# Side-chain changes in a minibinder against a MarR-type protein

The target was an HTH MarR-type domain-containing protein from Sulfolobaceae: MDYTLSETAQKLLVALLKKDGVTIRELIDLAEVNNTPALRALEELQKYKLIREERETTFPRRRLIYLTDDGKYVATRIKEIMEVLVKNHPPI

The starting design was a 64-residue minibinder: DEEDEEIAEKVEEYGDLPKPPVERAYALMERGILTREEVRRIAREYIRLAEEVQDVLKRKAEGQ

In silico complex, binder last:
Amino acid sequence: MDYTLSETAQKLLVALLKKDGVTIRELIDLAEVNNTPALRALEELQKYKLIREERETTFPRRRLIYLTDDGKYVATRIKEIMEVLVKNHPPI
Amino acid sequence: DEEDEEIAEKVEEYGDLPKPPVERAYALMERGILTREEVRRIAREYIRLAEEVQDVLKRKAEGQ
Repeated sequence: MDYTLSETAQKLLVALLKKDGVTIRELIDLAEVNNTPALRALEELQKYKLIREERETTFPRRRLIYLTDDGKYVATRIKEIMEVLVKNHPPI
Repeated sequence: DEEDEEIAEKVEEYGDLPKPPVERAYALMERGILTREEVRRIAREYIRLAEEVQDVLKRKAEGQ
């Protein structure tokens, strides 16, 4: 258990896989998570360099969150883990 | 069963990643909804995916 991602961090990654280039508020809404855990999870994701932040060049110069290449790789696998039961035995 | 014990040990080794799909598969097996072989397949797929994620996290943590 040396390396881990919180449940909230996993939800943020999967949400970013659907749509990145979003503000933190948009990401929180898309992932359907609470604000305080989300801010901590973003620190986790930045620590592993799974996300990057860019500021817009035009007004209002919003801060936008993107997946890195490693972030896309990890997010894809997490999504598949969440779907492993459905993929192998669809619900009735 | 020795194979089931090996699978369970590997699932516990990767306990950092979401286990509810695997735990749910075992619960469905106890209820007779899934066969043992179906649960083994699900658990092995979880292990494969978890290893791939852990490899990235390790590289990023150690490459800092």

The site on the target ran from its N-terminal loop (M1 to L5), past Y48 and K49, along a helical face bearing D70, Y73, R77, E80 and I81, and on to V84, L85 and the tail. The binder's third helix covered much of this surface, while its second helix lay near L85.

All structures and binding effects here came from computation, with nothing measured. Each step made one change to the current lead, initially the starting design, and was compared with it.

## Step 1: L49I

Binder L49, in the third helix, rested against the target's R77, E80 and I81. Isoleucine was predicted to be neutral there, so the starting design stayed. I49 reached the same residues, as might be expected from an equally large and hydrophobic side chain.

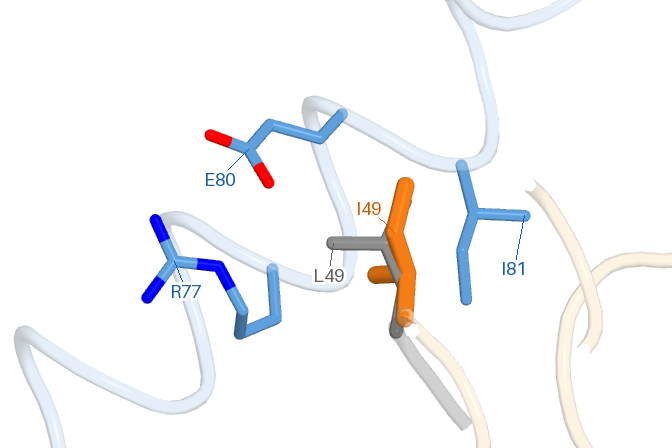
L49I beside target R77, E80 and I81, with the old side chain gray, the new one orange and the target's residues blue. In every panel, a dashed line is a polar contact in that particular model; some don't hold up in repeat predictions, and the text doesn't count them.

## Step 2: Q54H

Further along that helix, Q54 touched the target's Y3 and hydrogen-bonded to its backbone. Predicted affinity rose with histidine, and this variant became the current lead. H54 gave up the hydrogen bond but touched M1 as well as Y3. Its flat ring may have fitted well against the target's N-terminus.

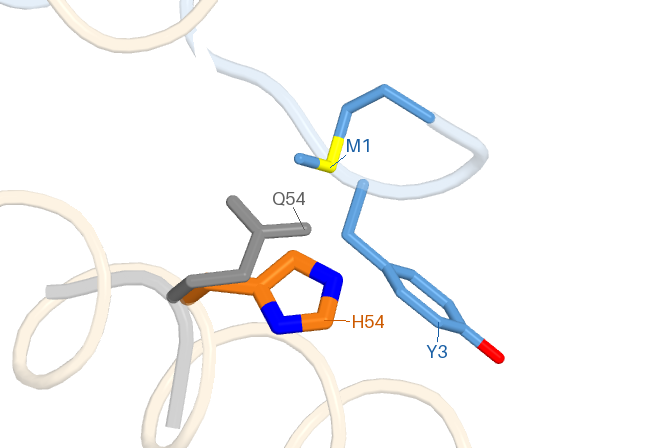
Q54H with target M1 and Y3.

## Step 3: H54I

The new histidine, lying against target M1 and Y3, was next exchanged for isoleucine. This was expected to hurt, and H54 was kept. I54 lost M1 and only grazed Y3. A side chain that branches close to the backbone probably could not reach the loop as glutamine and histidine did.

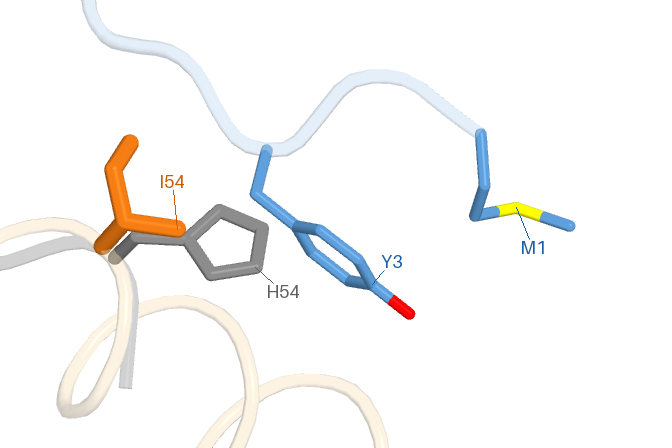
H54I near target M1 and Y3.

## Step 4: L57F

L57, in the third helix, nestled among the target's Y3, T4, L5 and Y48. Phenylalanine was predicted to destabilize the complex and was not adopted. It traded T4 for target L50, while binder K58 and E62 lost Y3 and A61 lost Y48. The larger ring likely pushed its neighbors off the surface.

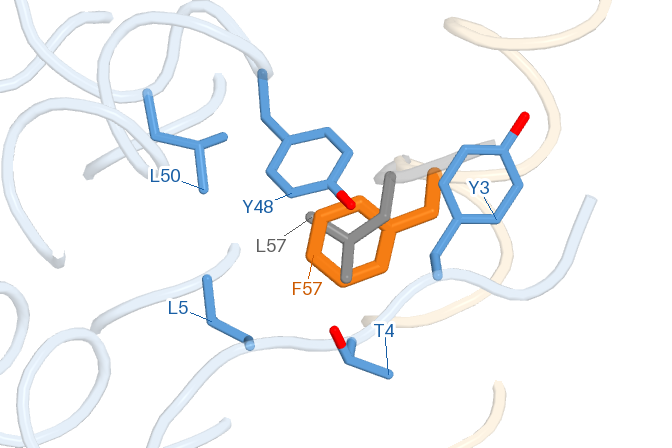
L57F among target Y3, T4, L5, Y48 and L50.

## Step 5: Q64R

The binder's last residue, Q64, hydrogen-bonded to the backbone of target K47. Arginine was predicted to be tolerated but offered no advantage, so the current lead stood. R64 made no lasting contact with the target, suggesting that this bond from a loose chain end was worth little.

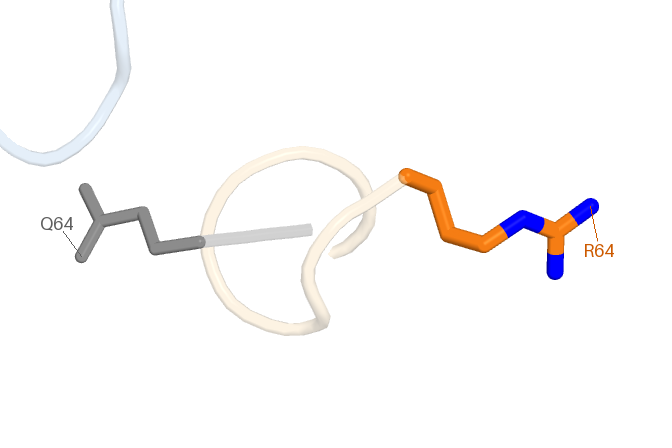
Q64R with the old binder overlaid on the new pose, and no target residue near enough to draw.

## Step 6: Q64W

The same glutamine, with its bond to target K47, was then replaced by tryptophan. Predicted affinity fell, and Q64 remained. W64 also failed to settle on the target. Since arginine had lost the same bond without penalty, the contacts did not explain this drop.

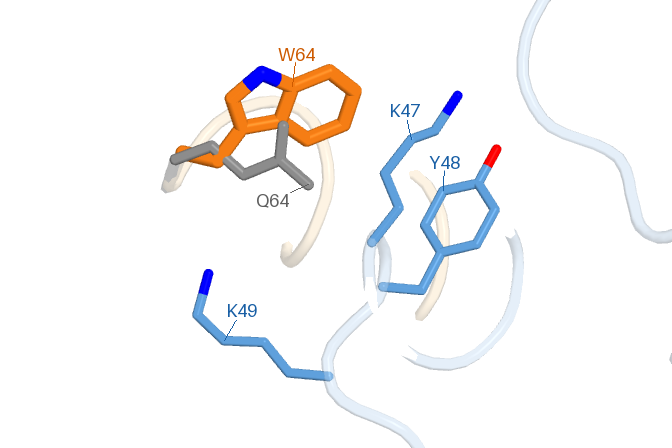
Q64W with target K47, Y48 and K49.

## Step 7: V56P

V56 sat within the third helix, facing the target's D70, Y73 and V74. Proline was predicted to be severely damaging and was rejected. The variant could not be placed reliably on the target. Proline lacks the backbone NH needed for helical hydrogen bonding, so it probably distorted the main binding helix.

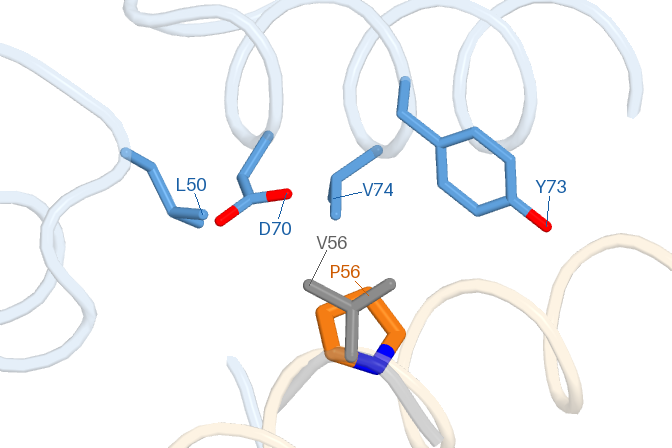
V56P overlaid on the earlier design's pose, with target L50, D70, Y73 and V74.

## Step 8: Y46Q

Y46, earlier in the third helix, leaned on target I81. Glutamine was predicted to be beneficial and joined H54 in the current lead. Q46 touched both I81 and V84, and binder L17 took over from P18 against I81. Removing the bulky ring may have let this region settle differently, although contacts were lost as well as gained.

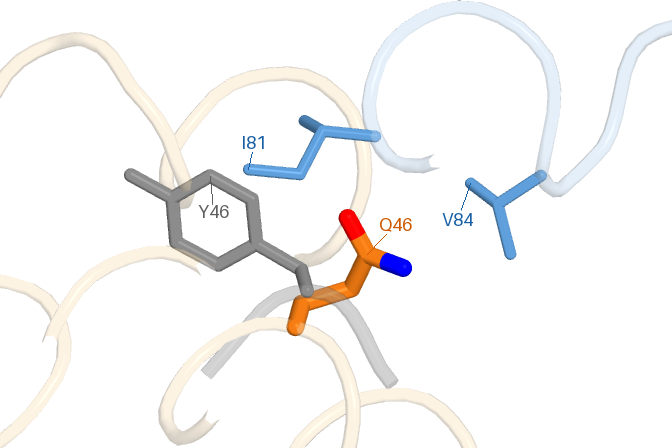
Y46Q beside target I81 and V84.

## Step 9: R24E

In the binder's second helix, R24 lay against the target's L85 and I92. Reversing its charge with glutamate was expected to hurt badly, and arginine stayed. E24 kept L85 but lost I92, and binder L17 came away from I81. Arginine had no salt bridge to the target, so its long reach may have mattered, or its charge may have supported the acidic binder's own fold.

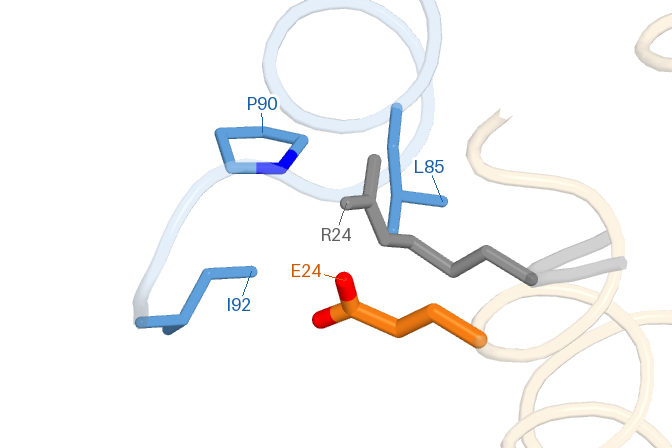
R24E with target L85, P90 and I92.

## Step 10: L49K

Position 49 still held leucine, against target R77, E80 and I81. Lysine was predicted to stabilize the complex and was carried forward. K49 kept those contacts and added a salt bridge to E80, while binder E45 no longer sat close to that like charge. Lysine probably suited this mixed patch because its carbon chain could stand in for leucine while its tip paired with the acid.

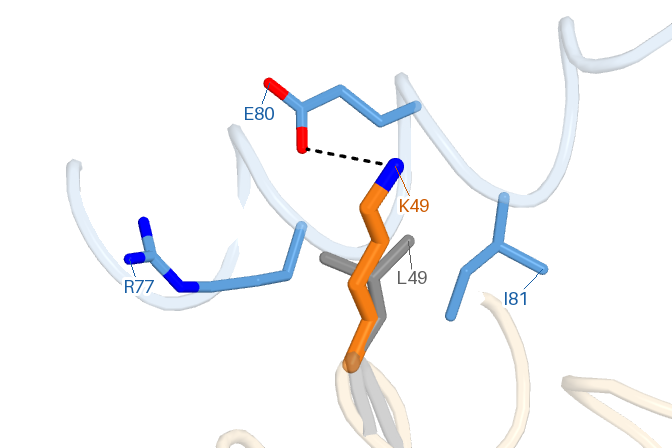
L49K against target R77, E80 and I81.

## Step 11: H54Q

H54, touching target M1 and Y3, was returned to the original glutamine. Predicted affinity was essentially unchanged, and the current lead kept histidine. Q54 regained the bond to the Y3 backbone and now reached M1 too. That may explain the tie, and it showed that histidine's predicted edge in step 2 did not hold in every background.

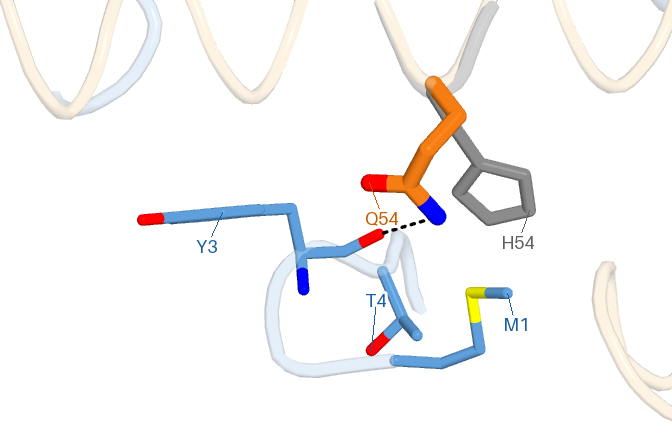
H54Q with target M1, Y3 and T4.

## Step 12: A50E

A50, in the third helix, only brushed target I81. Glutamate was predicted to be strongly deleterious, so alanine was retained. E50 gained no real hold on I81, while binder L17 lost I78 and I81, and Y14 lost M1. A larger, charged group beside this hydrophobic patch likely disturbed the surrounding fit.

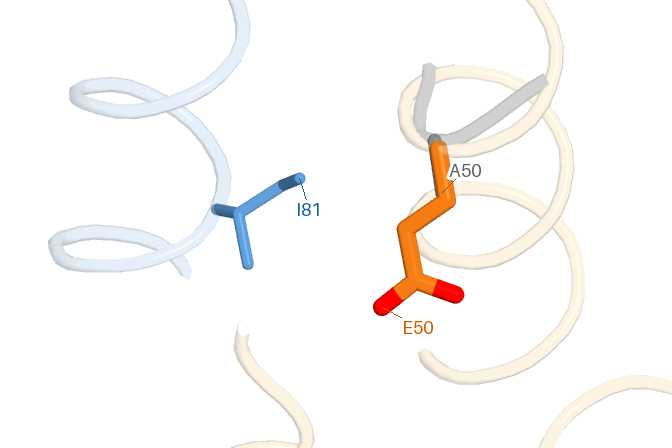
A50E next to target I81.

## Step 13: K49V

K49, which spanned target R77, E80 and I81, was changed to valine. Predicted affinity fell sharply, and lysine remained. V49 still touched R77 and I81 but lost E80 entirely, salt bridge included. Valine was probably too short as well as uncharged, since leucine and isoleucine had both reached E80.

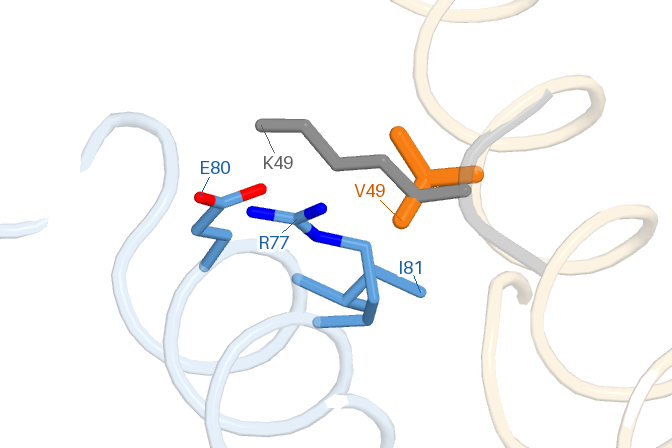
K49V with target R77, E80 and I81.

## Step 14: E52F

E52, in the third helix, lay against target Y73 and formed a salt bridge with R77. Phenylalanine was predicted to destabilize the complex greatly and was discarded. No trustworthy bound arrangement emerged, leaving no new contacts to inspect. Losing the charge pair was a plausible cause, though the ring's bulk could also have contributed.

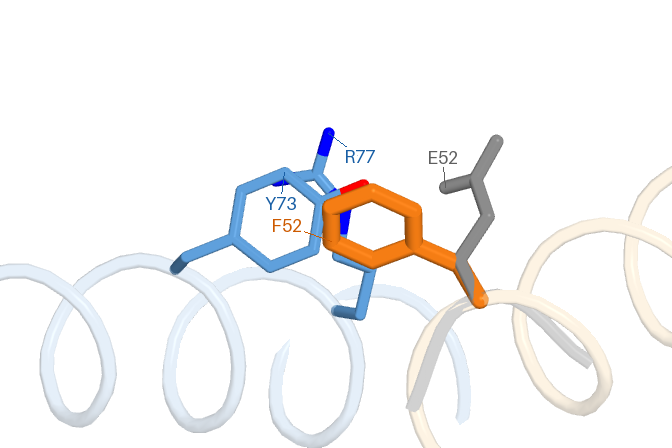
E52F overlaid on the earlier design's pose, with target Y73 and R77.

## Step 15: A25E

A25, in the second helix, made only glancing contact with target L85. Glutamate was expected to hurt considerably, and the current lead was unchanged. E25 pressed more fully against L85, but binder L17 lost I78 and I81, and P21 lost V84. The added contact put a charge against a hydrophobic side chain and apparently displaced neighboring residues.

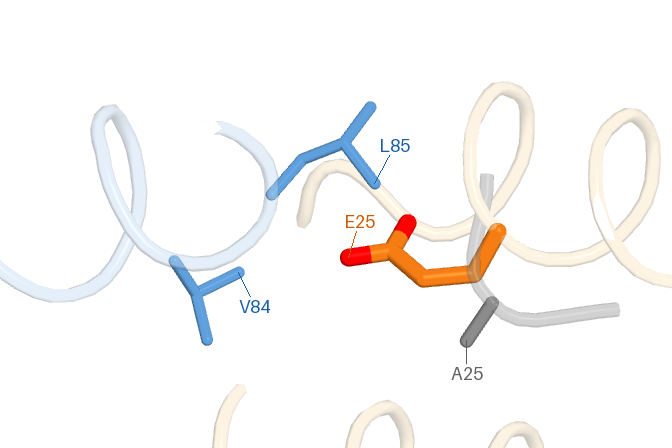
A25E beside target V84 and L85.

## Step 16: E52I

E52, with its contact to target Y73 and salt bridge to R77, was replaced by isoleucine. This was predicted to be highly damaging, so glutamate stayed. I52 touched both Y73 and R77 but could not form the salt bridge, and binder K49 lost R77. Together with E52F, this suggested that the negative charge mattered more than hydrophobic contact here.

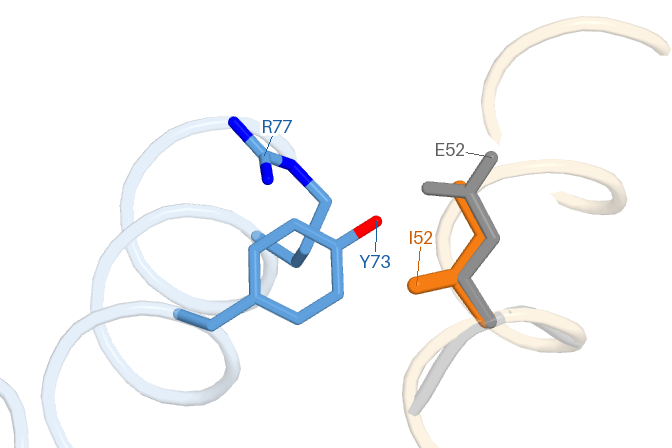
E52I against target Y73 and R77.

## The final design

The best design was the lead from step 10, carrying Y46Q, L49K and Q54H: DEEDEEIAEKVEEYGDLPKPPVERAYALMERGILTREEVRRIAREQIRKAEEVHDVLKRKAEGQ

Its predicted binding was far better than that of the starting design, and its interface was modelled with confidence.

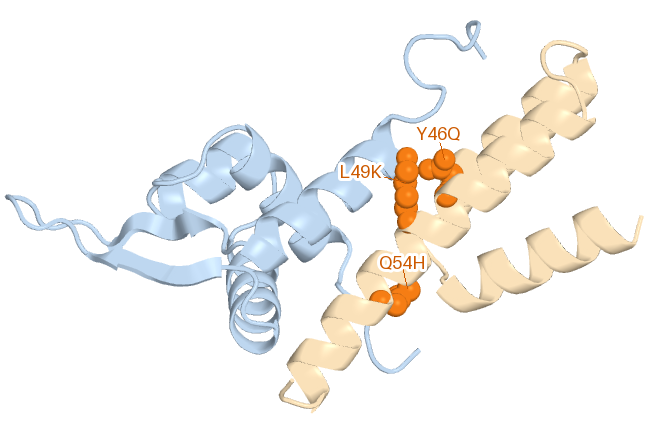
The whole final complex, with the target pale blue, the binder pale orange and the side chains that differ from the start as orange spheres.

## What this target wants from a binder

The predictions favored an unbroken helix along the target's D70 to I81 face, with complementary charges. Binder E52 paired with target R77, and binder K49 with target E80; the hydrophobic replacements tried for either were predicted to be very costly. Binder R59 and K60 also paired with target D70, though neither was varied.

Toward the target's N-terminal loop and Y48, the predictions preferred leucine to phenylalanine at binder position 57, and histidine or glutamine to isoleucine at 54. Around the target's hydrophobic I81, V84 and L85, they favored glutamine over tyrosine at binder position 46, the long arginine at 24 and small alanines at 25 and 50.

The changes to avoid, by these predictions, were glutamate at binder positions 24, 25 or 50 and proline at 56. At the binder's C-terminus, neither replacement brought a predicted gain, and tryptophan was expected to hurt.